# Designing a minibinder against a RusA family endodeoxyribonuclease

The target was a bacterial RusA family crossover junction endodeoxyribonuclease.

Target sequence: MIEFTIPGEPTGKARPVVTKTGAFTPKKTVLYENLVKTVYSGEILDGFLEANIKAYYAIPKSKPKNKKELMKQGVIRPDKKPDCDNVAKIILDALNGIAYADDKQVVRLTVEKWYSDKPRVEVVLSSVLGRCVFNDH

Starting minibinder: EERYVIEFEDEKKEGRIEIYPLGNKRAEIIAYDGNEPKYETKAKFEQAFLVAEILKELILLEEQ

Every structure and every effect on binding described here was predicted by computer, and none was measured.

## The binder's fourth strand and its surroundings

We began with Thr41Val, on the binder's fourth strand, and this mutant was predicted to bind better. Both side chains rested against target Pro7. Valine has nearly the shape of threonine, with a methyl in place of the hydroxyl, so it probably made a better partner for the nonpolar proline ring. Next door, binder Glu40 also gained a salt bridge to target Lys118. The mutant became the working design.

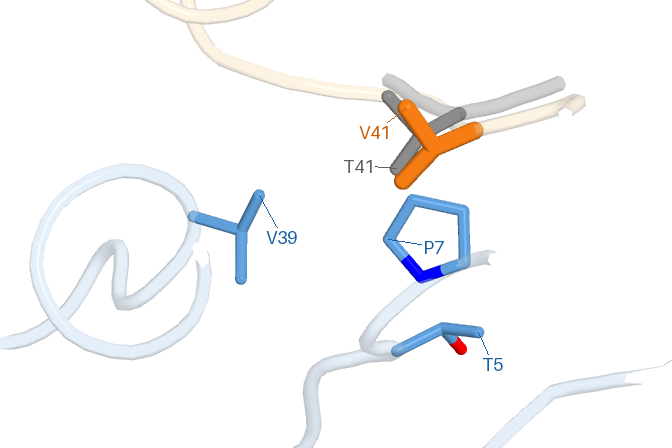
Thr41Val near target Thr5, Pro7 and Val39, with the old side chain in gray, the new one in orange and target residues in blue. These views use one predicted model apiece and draw its polar contacts as dashes; some don't hold up in repeat predictions, and the text doesn't count them.

Lys25Gly, in a binder loop, left predicted binding about the same. Neither residue kept up any contact with the target, so removing the long, charged side chain took nothing from the interface. We kept the lysine.

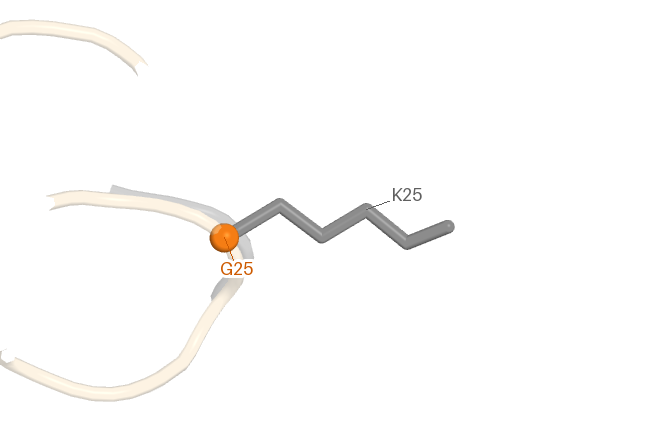
Lys25Gly, with no target residue near enough to be drawn.

With Leu55Phe, in the binder's helix, predicted binding was weaker. The leucine had lain against target Leu35, and the phenylalanine reached both Leu35 and Pro7. But look at what happened elsewhere: binder Glu40 lost its salt bridge to target Lys118, and binder Lys44 came away from target Ser41. The bigger ring may have nudged the strand out of position. Leu55 stayed.

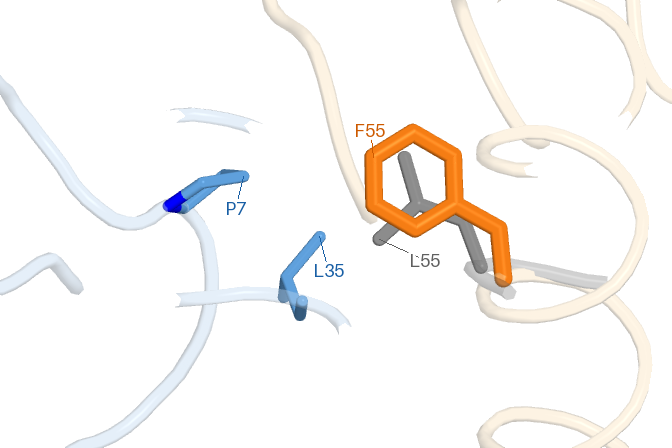
Leu55Phe beside target Pro7 and Leu35.

Gln47Glu, earlier in the same helix, was computed to be unfavorable. Glutamine had sat against target Thr38, whereas glutamate only grazed it. The two are almost the same size, which suggests that the trouble lay in gaining a negative charge or in losing the amide's ability to donate hydrogen bonds. The working design kept its glutamine.

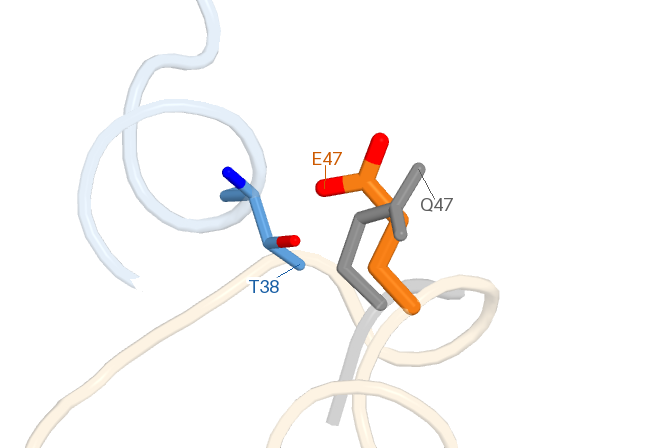
Gln47Glu next to target Thr38.

## The strand and the far end of the helix

Next came Val41Leu/Lys44Ser/Leu58Ser, which was predicted to bind far worse. In the working design, Val41 met target Pro7, Lys44 leaned on target Ser41 and hydrogen-bonded to its backbone, and Leu58 covered target Leu31. The mutant could not be placed reliably on the target, so we had no new contacts to read. A small, polar serine would plausibly cover Leu31 poorly, but any of the changes could have been responsible, and none was kept.

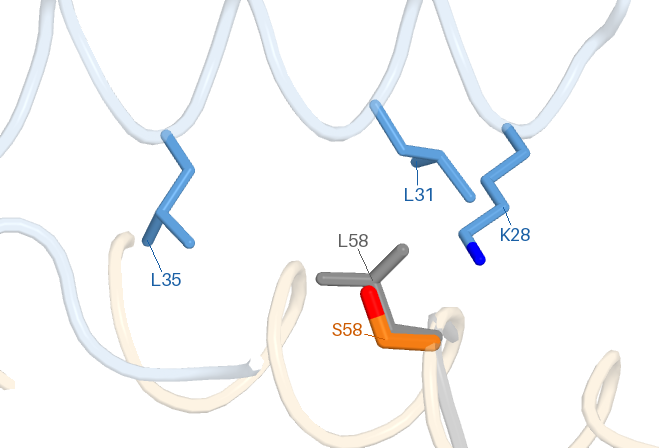
Leu58Ser near target Lys28, Leu31 and Leu35, with the mutant laid onto the earlier design's pose.

For Glu40Arg/Leu50Phe/Leu61Met, predicted binding was much weaker, and again the position of the binder was uncertain. Glu40 had paired with target Lys118, Leu50 had touched target Thr38, and Leu61 had lain across target Lys27, Lys28 and Leu31. Arginine at 40 would put a positive charge near a lysine, which might have hurt, although its effect could not be separated from the other two. We set the mutant aside.

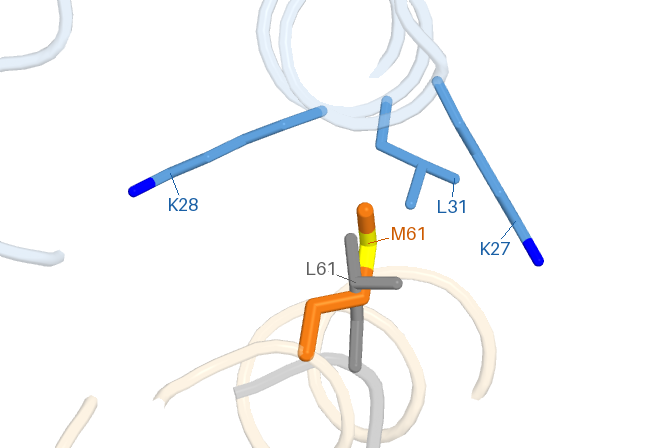
Leu61Met with target Lys27, Lys28 and Leu31.

Lys44Leu/Glu57Tyr/Leu61Arg was computed to be strongly unfavorable. It replaced the lysine at target Ser41, a glutamate that touched target Leu31, and the leucine at the end of the helix, and no trustworthy complex emerged. Notice that the two helix changes removed a negative charge and added a positive one near target Lys27 and Lys28. Repulsion was therefore a possible explanation, though this mutant could not establish it. The working design was unchanged.

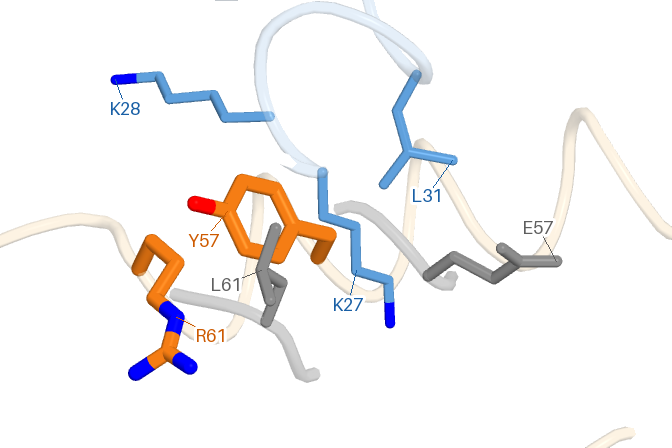
Glu57Tyr and Leu61Arg near target Lys27, Lys28 and Leu31.

## In and around the patch at target Thr38

Leu50Arg, in the binder's helix, was predicted to bind better. Leucine had simply rested against target Thr38, and arginine kept that contact while adding a hydrogen bond to the same residue. Threonine offers both a methyl and a hydroxyl, so it may have suited a side chain with a nonpolar stem and a polar tip. Arg50 joined Val41 in the working design.

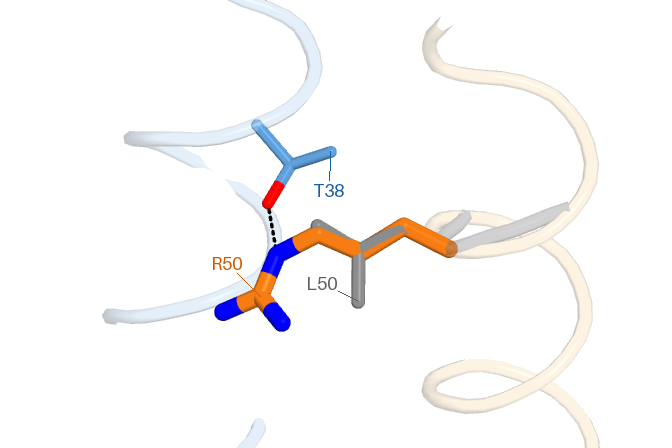
Leu50Arg beside target Thr38.

Roughly one helical turn along, Glu53Asp made little difference to predicted binding. The change shortened the side chain and preserved its charge, and neither version engaged the target consistently. Glu53 remained.

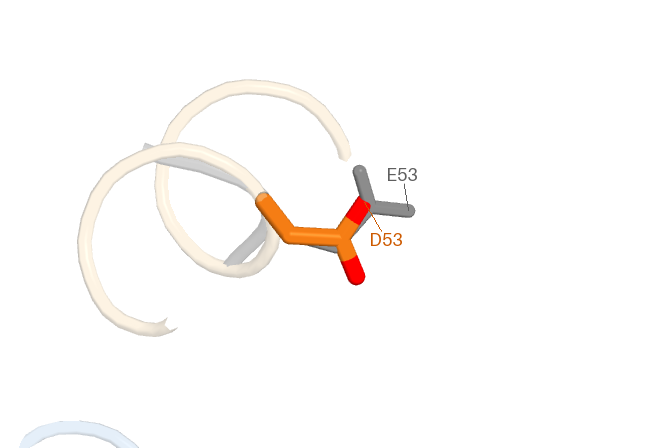
Glu53Asp, with no target residue close enough to show.

The mutant Glu40Gln/Val41Thr/Leu58Tyr was predicted to bind far worse and had no dependable placement on the target. It removed the charge that paired with target Lys118, restored the threonine at target Pro7, and put a bulky ring where leucine had met target Leu31. We already knew that valine was favored over threonine at 41, but the starting design had formed an interface with threonine, so the reversal alone seemed unlikely to explain so large a loss. All three changes were dropped.

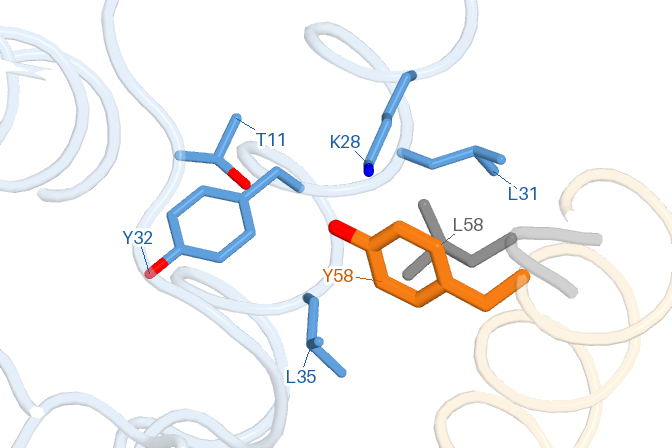
Leu58Tyr among target Thr11, Lys28, Leu31, Tyr32 and Leu35.

Glu46Ser was computed to be essentially neutral. Although this helix position was next in sequence to binder Gln47, neither glutamate nor serine made lasting contact with the target. The glutamate was retained.

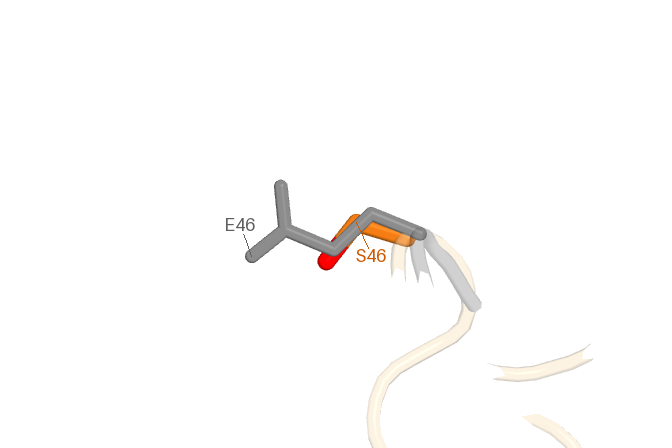
Glu46Ser, with no target residue within drawing range.

Then we saw Lys44Leu by itself, and predicted binding was about the same. Leucine still leaned on target Ser41, but it could not make the lysine's hydrogen bond to the backbone. Apparently that bond was dispensable, which also pointed toward the helix changes as the likelier problem in Lys44Leu/Glu57Tyr/Leu61Arg. This mutant did not replace the working design.

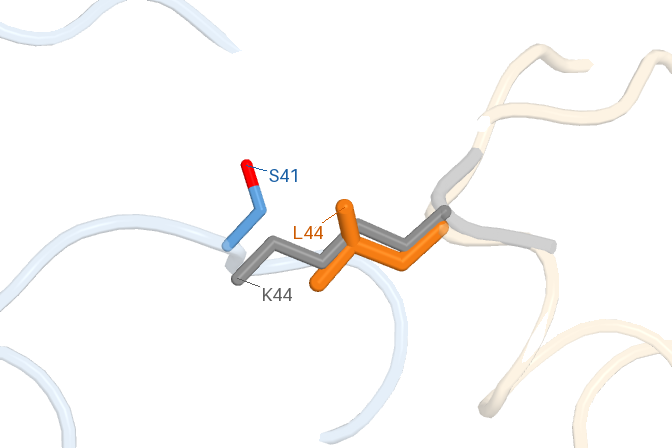
Lys44Leu next to target Ser41.

With Lys44Leu/Gln47Arg/Glu63Pro, predicted binding was stronger. Leu44 again touched target Ser41 without the hydrogen bond, and loop position 63 stayed clear of the target as either residue. The new contacts came from Arg47, which rested on target Thr38 as glutamine had, and also hydrogen-bonded to the backbone of target Thr38 and Tyr40.

Why might that help? Backbone carbonyls at the end of a helix often lack partners, and arginine can donate hydrogen bonds to them. Glutamate cannot, which would fit its earlier result here. Arg47 was thus the likeliest contributor, but it was never tested apart from the other changes. All three went into the working design.

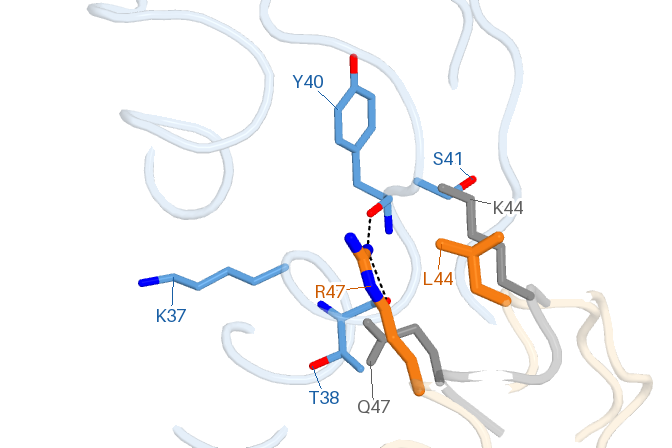
Gln47Arg and Lys44Leu with target Lys37, Thr38, Tyr40 and Ser41.

## Outlying positions and the face opposite target Leu31

Lys25Gly came up again, now in the updated working design, and was computed to have no appreciable effect. As before, the loop residue had no regular partner on the target in either form. Lys25 stayed.

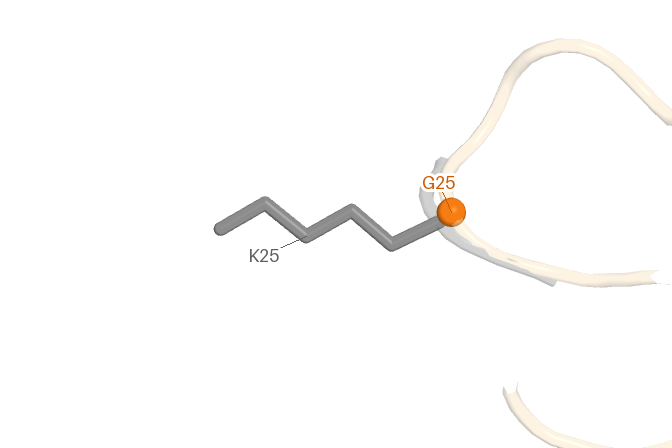
Lys25Gly, again with no target residue near enough to be drawn.

Leu61Phe, near the end of the binder's helix, was predicted to bind worse. Leucine had touched target Lys27, Lys28 and Leu31, whereas phenylalanine held on to the lysines and lost Leu31. The flat, rigid ring probably could not settle against that residue as the branched side chain had. We kept the leucine.

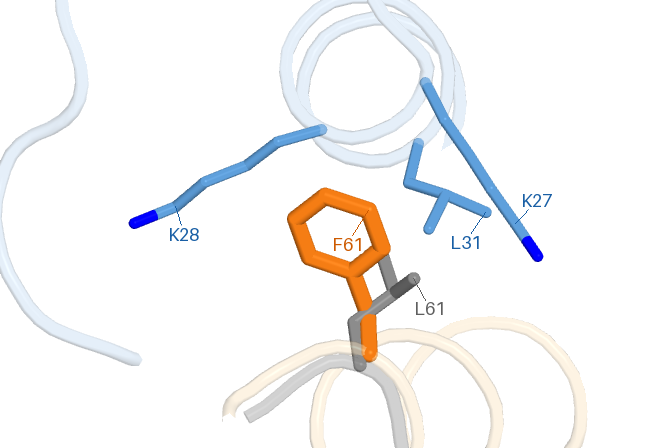
Leu61Phe near target Lys27, Lys28 and Leu31.

For Glu28Leu, on the binder's third strand, predicted binding was practically unchanged. Going from charged to hydrophobic was a big step chemically, but neither side chain had a persistent contact with the target. The change was not adopted.

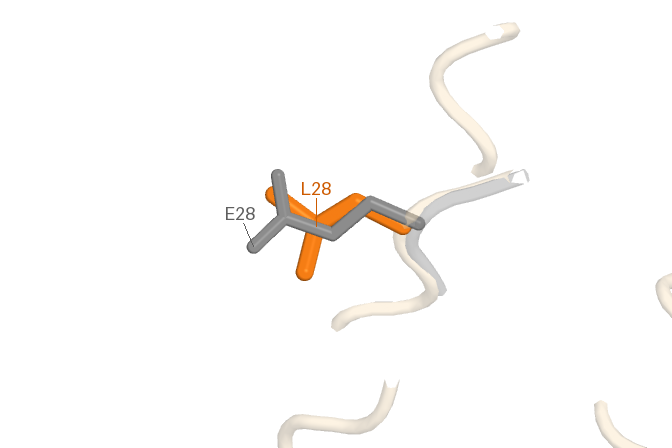
Glu28Leu, with no target residue close enough to appear.

Glu40Leu/Arg50Tyr/Leu58Phe was computed to be highly unfavorable, and its binding arrangement could not be pinned down. By then, Glu40 only brushed target Pro7 and Lys118, while Arg50 lay against target Thr38 and Leu58 against target Leu31. Aromatic rings at 50 and 58 may have crowded the helix contact. Every mutant that altered Leu58 had fared badly, but each carried other changes, so the case against replacing it remained circumstantial. We kept the working design.

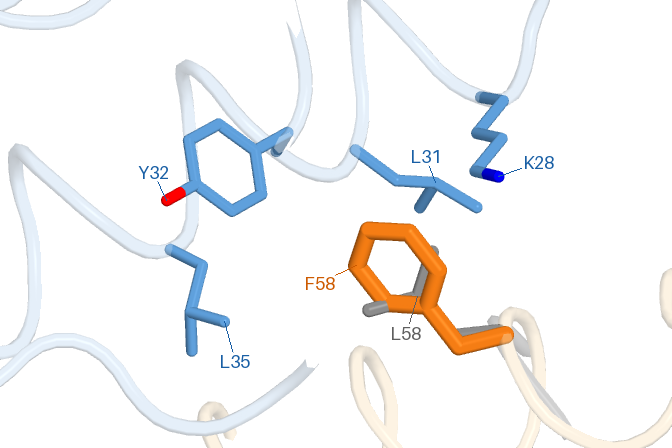
Leu58Phe among target Lys28, Leu31, Tyr32 and Leu35.

With Ile54Phe, in the middle of the binder's helix, predicted binding was weaker. Isoleucine had nestled against target Leu31, Asn34 and Leu35. Phenylalanine kept Asn34 and Leu35 and reached Thr38, but gave up Leu31. As at position 61, a ring had lost touch with Leu31, suggesting that this contact was worth more than the added bulk. Ile54 was retained.

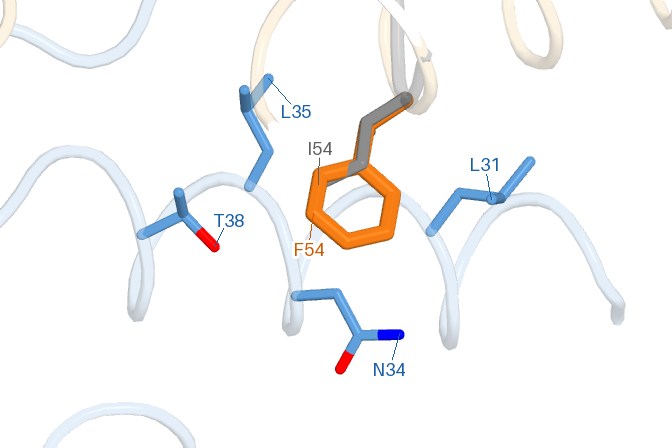
Ile54Phe with target Leu31, Asn34, Leu35 and Thr38.

## The whole interface

The best design overall carried Thr41Val/Lys44Leu/Gln47Arg/Leu50Arg/Glu63Pro. It was predicted to bind far better than the starting design, and its interface was modelled with confidence.

Final minibinder: EERYVIEFEDEKKEGRIEIYPLGNKRAEIIAYDGNEPKYEVKALFERAFRVAEILKELILLEPQ

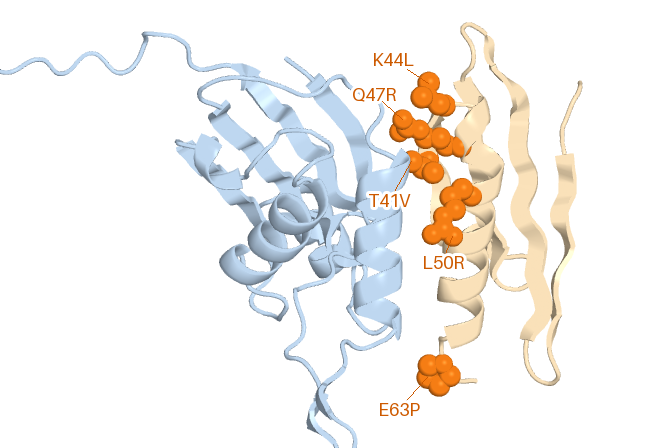
The final complex, with the target in pale blue, the binder in pale orange and the side chains that differ from the start as orange spheres.

So what did this target want? The predictions favored branched, nonpolar side chains along the binder's helix. Ile54, Leu58 and Leu61 gathered around target Leu31, with Ile54 and Leu55 meeting target Leu35 and Val51 meeting target Thr38. Alongside them, binder Glu57 formed a salt bridge to target Lys27, although its value was never tested alone.

Around target Thr38, the predictions favored long hydrogen-bond donors. Arginine at binder position 50 helped by itself, though its hydrogen bond did not persist in the final model, and arginine at 47 reached the target backbone as part of a favorable combination. On the strand, binder Tyr39 lay against target Pro7 and Gly8 and was never varied. Position 41 did best with a small, nonpolar valine against Pro7, while position 44 accepted lysine or leucine at target Ser41.

The changes tried at binder positions 25, 28, 46 and 53, which had no firm contact with the target, offered no predicted gain. The clearest things to avoid were glutamate at 47 and phenylalanine at 54, 55 or 61, with more tentative warnings against replacing Leu58 or adding positive charge near the target's lysines. Across the hydrophobic face, the predictions favored keeping the close fit of leucine and isoleucine over adding a larger ring.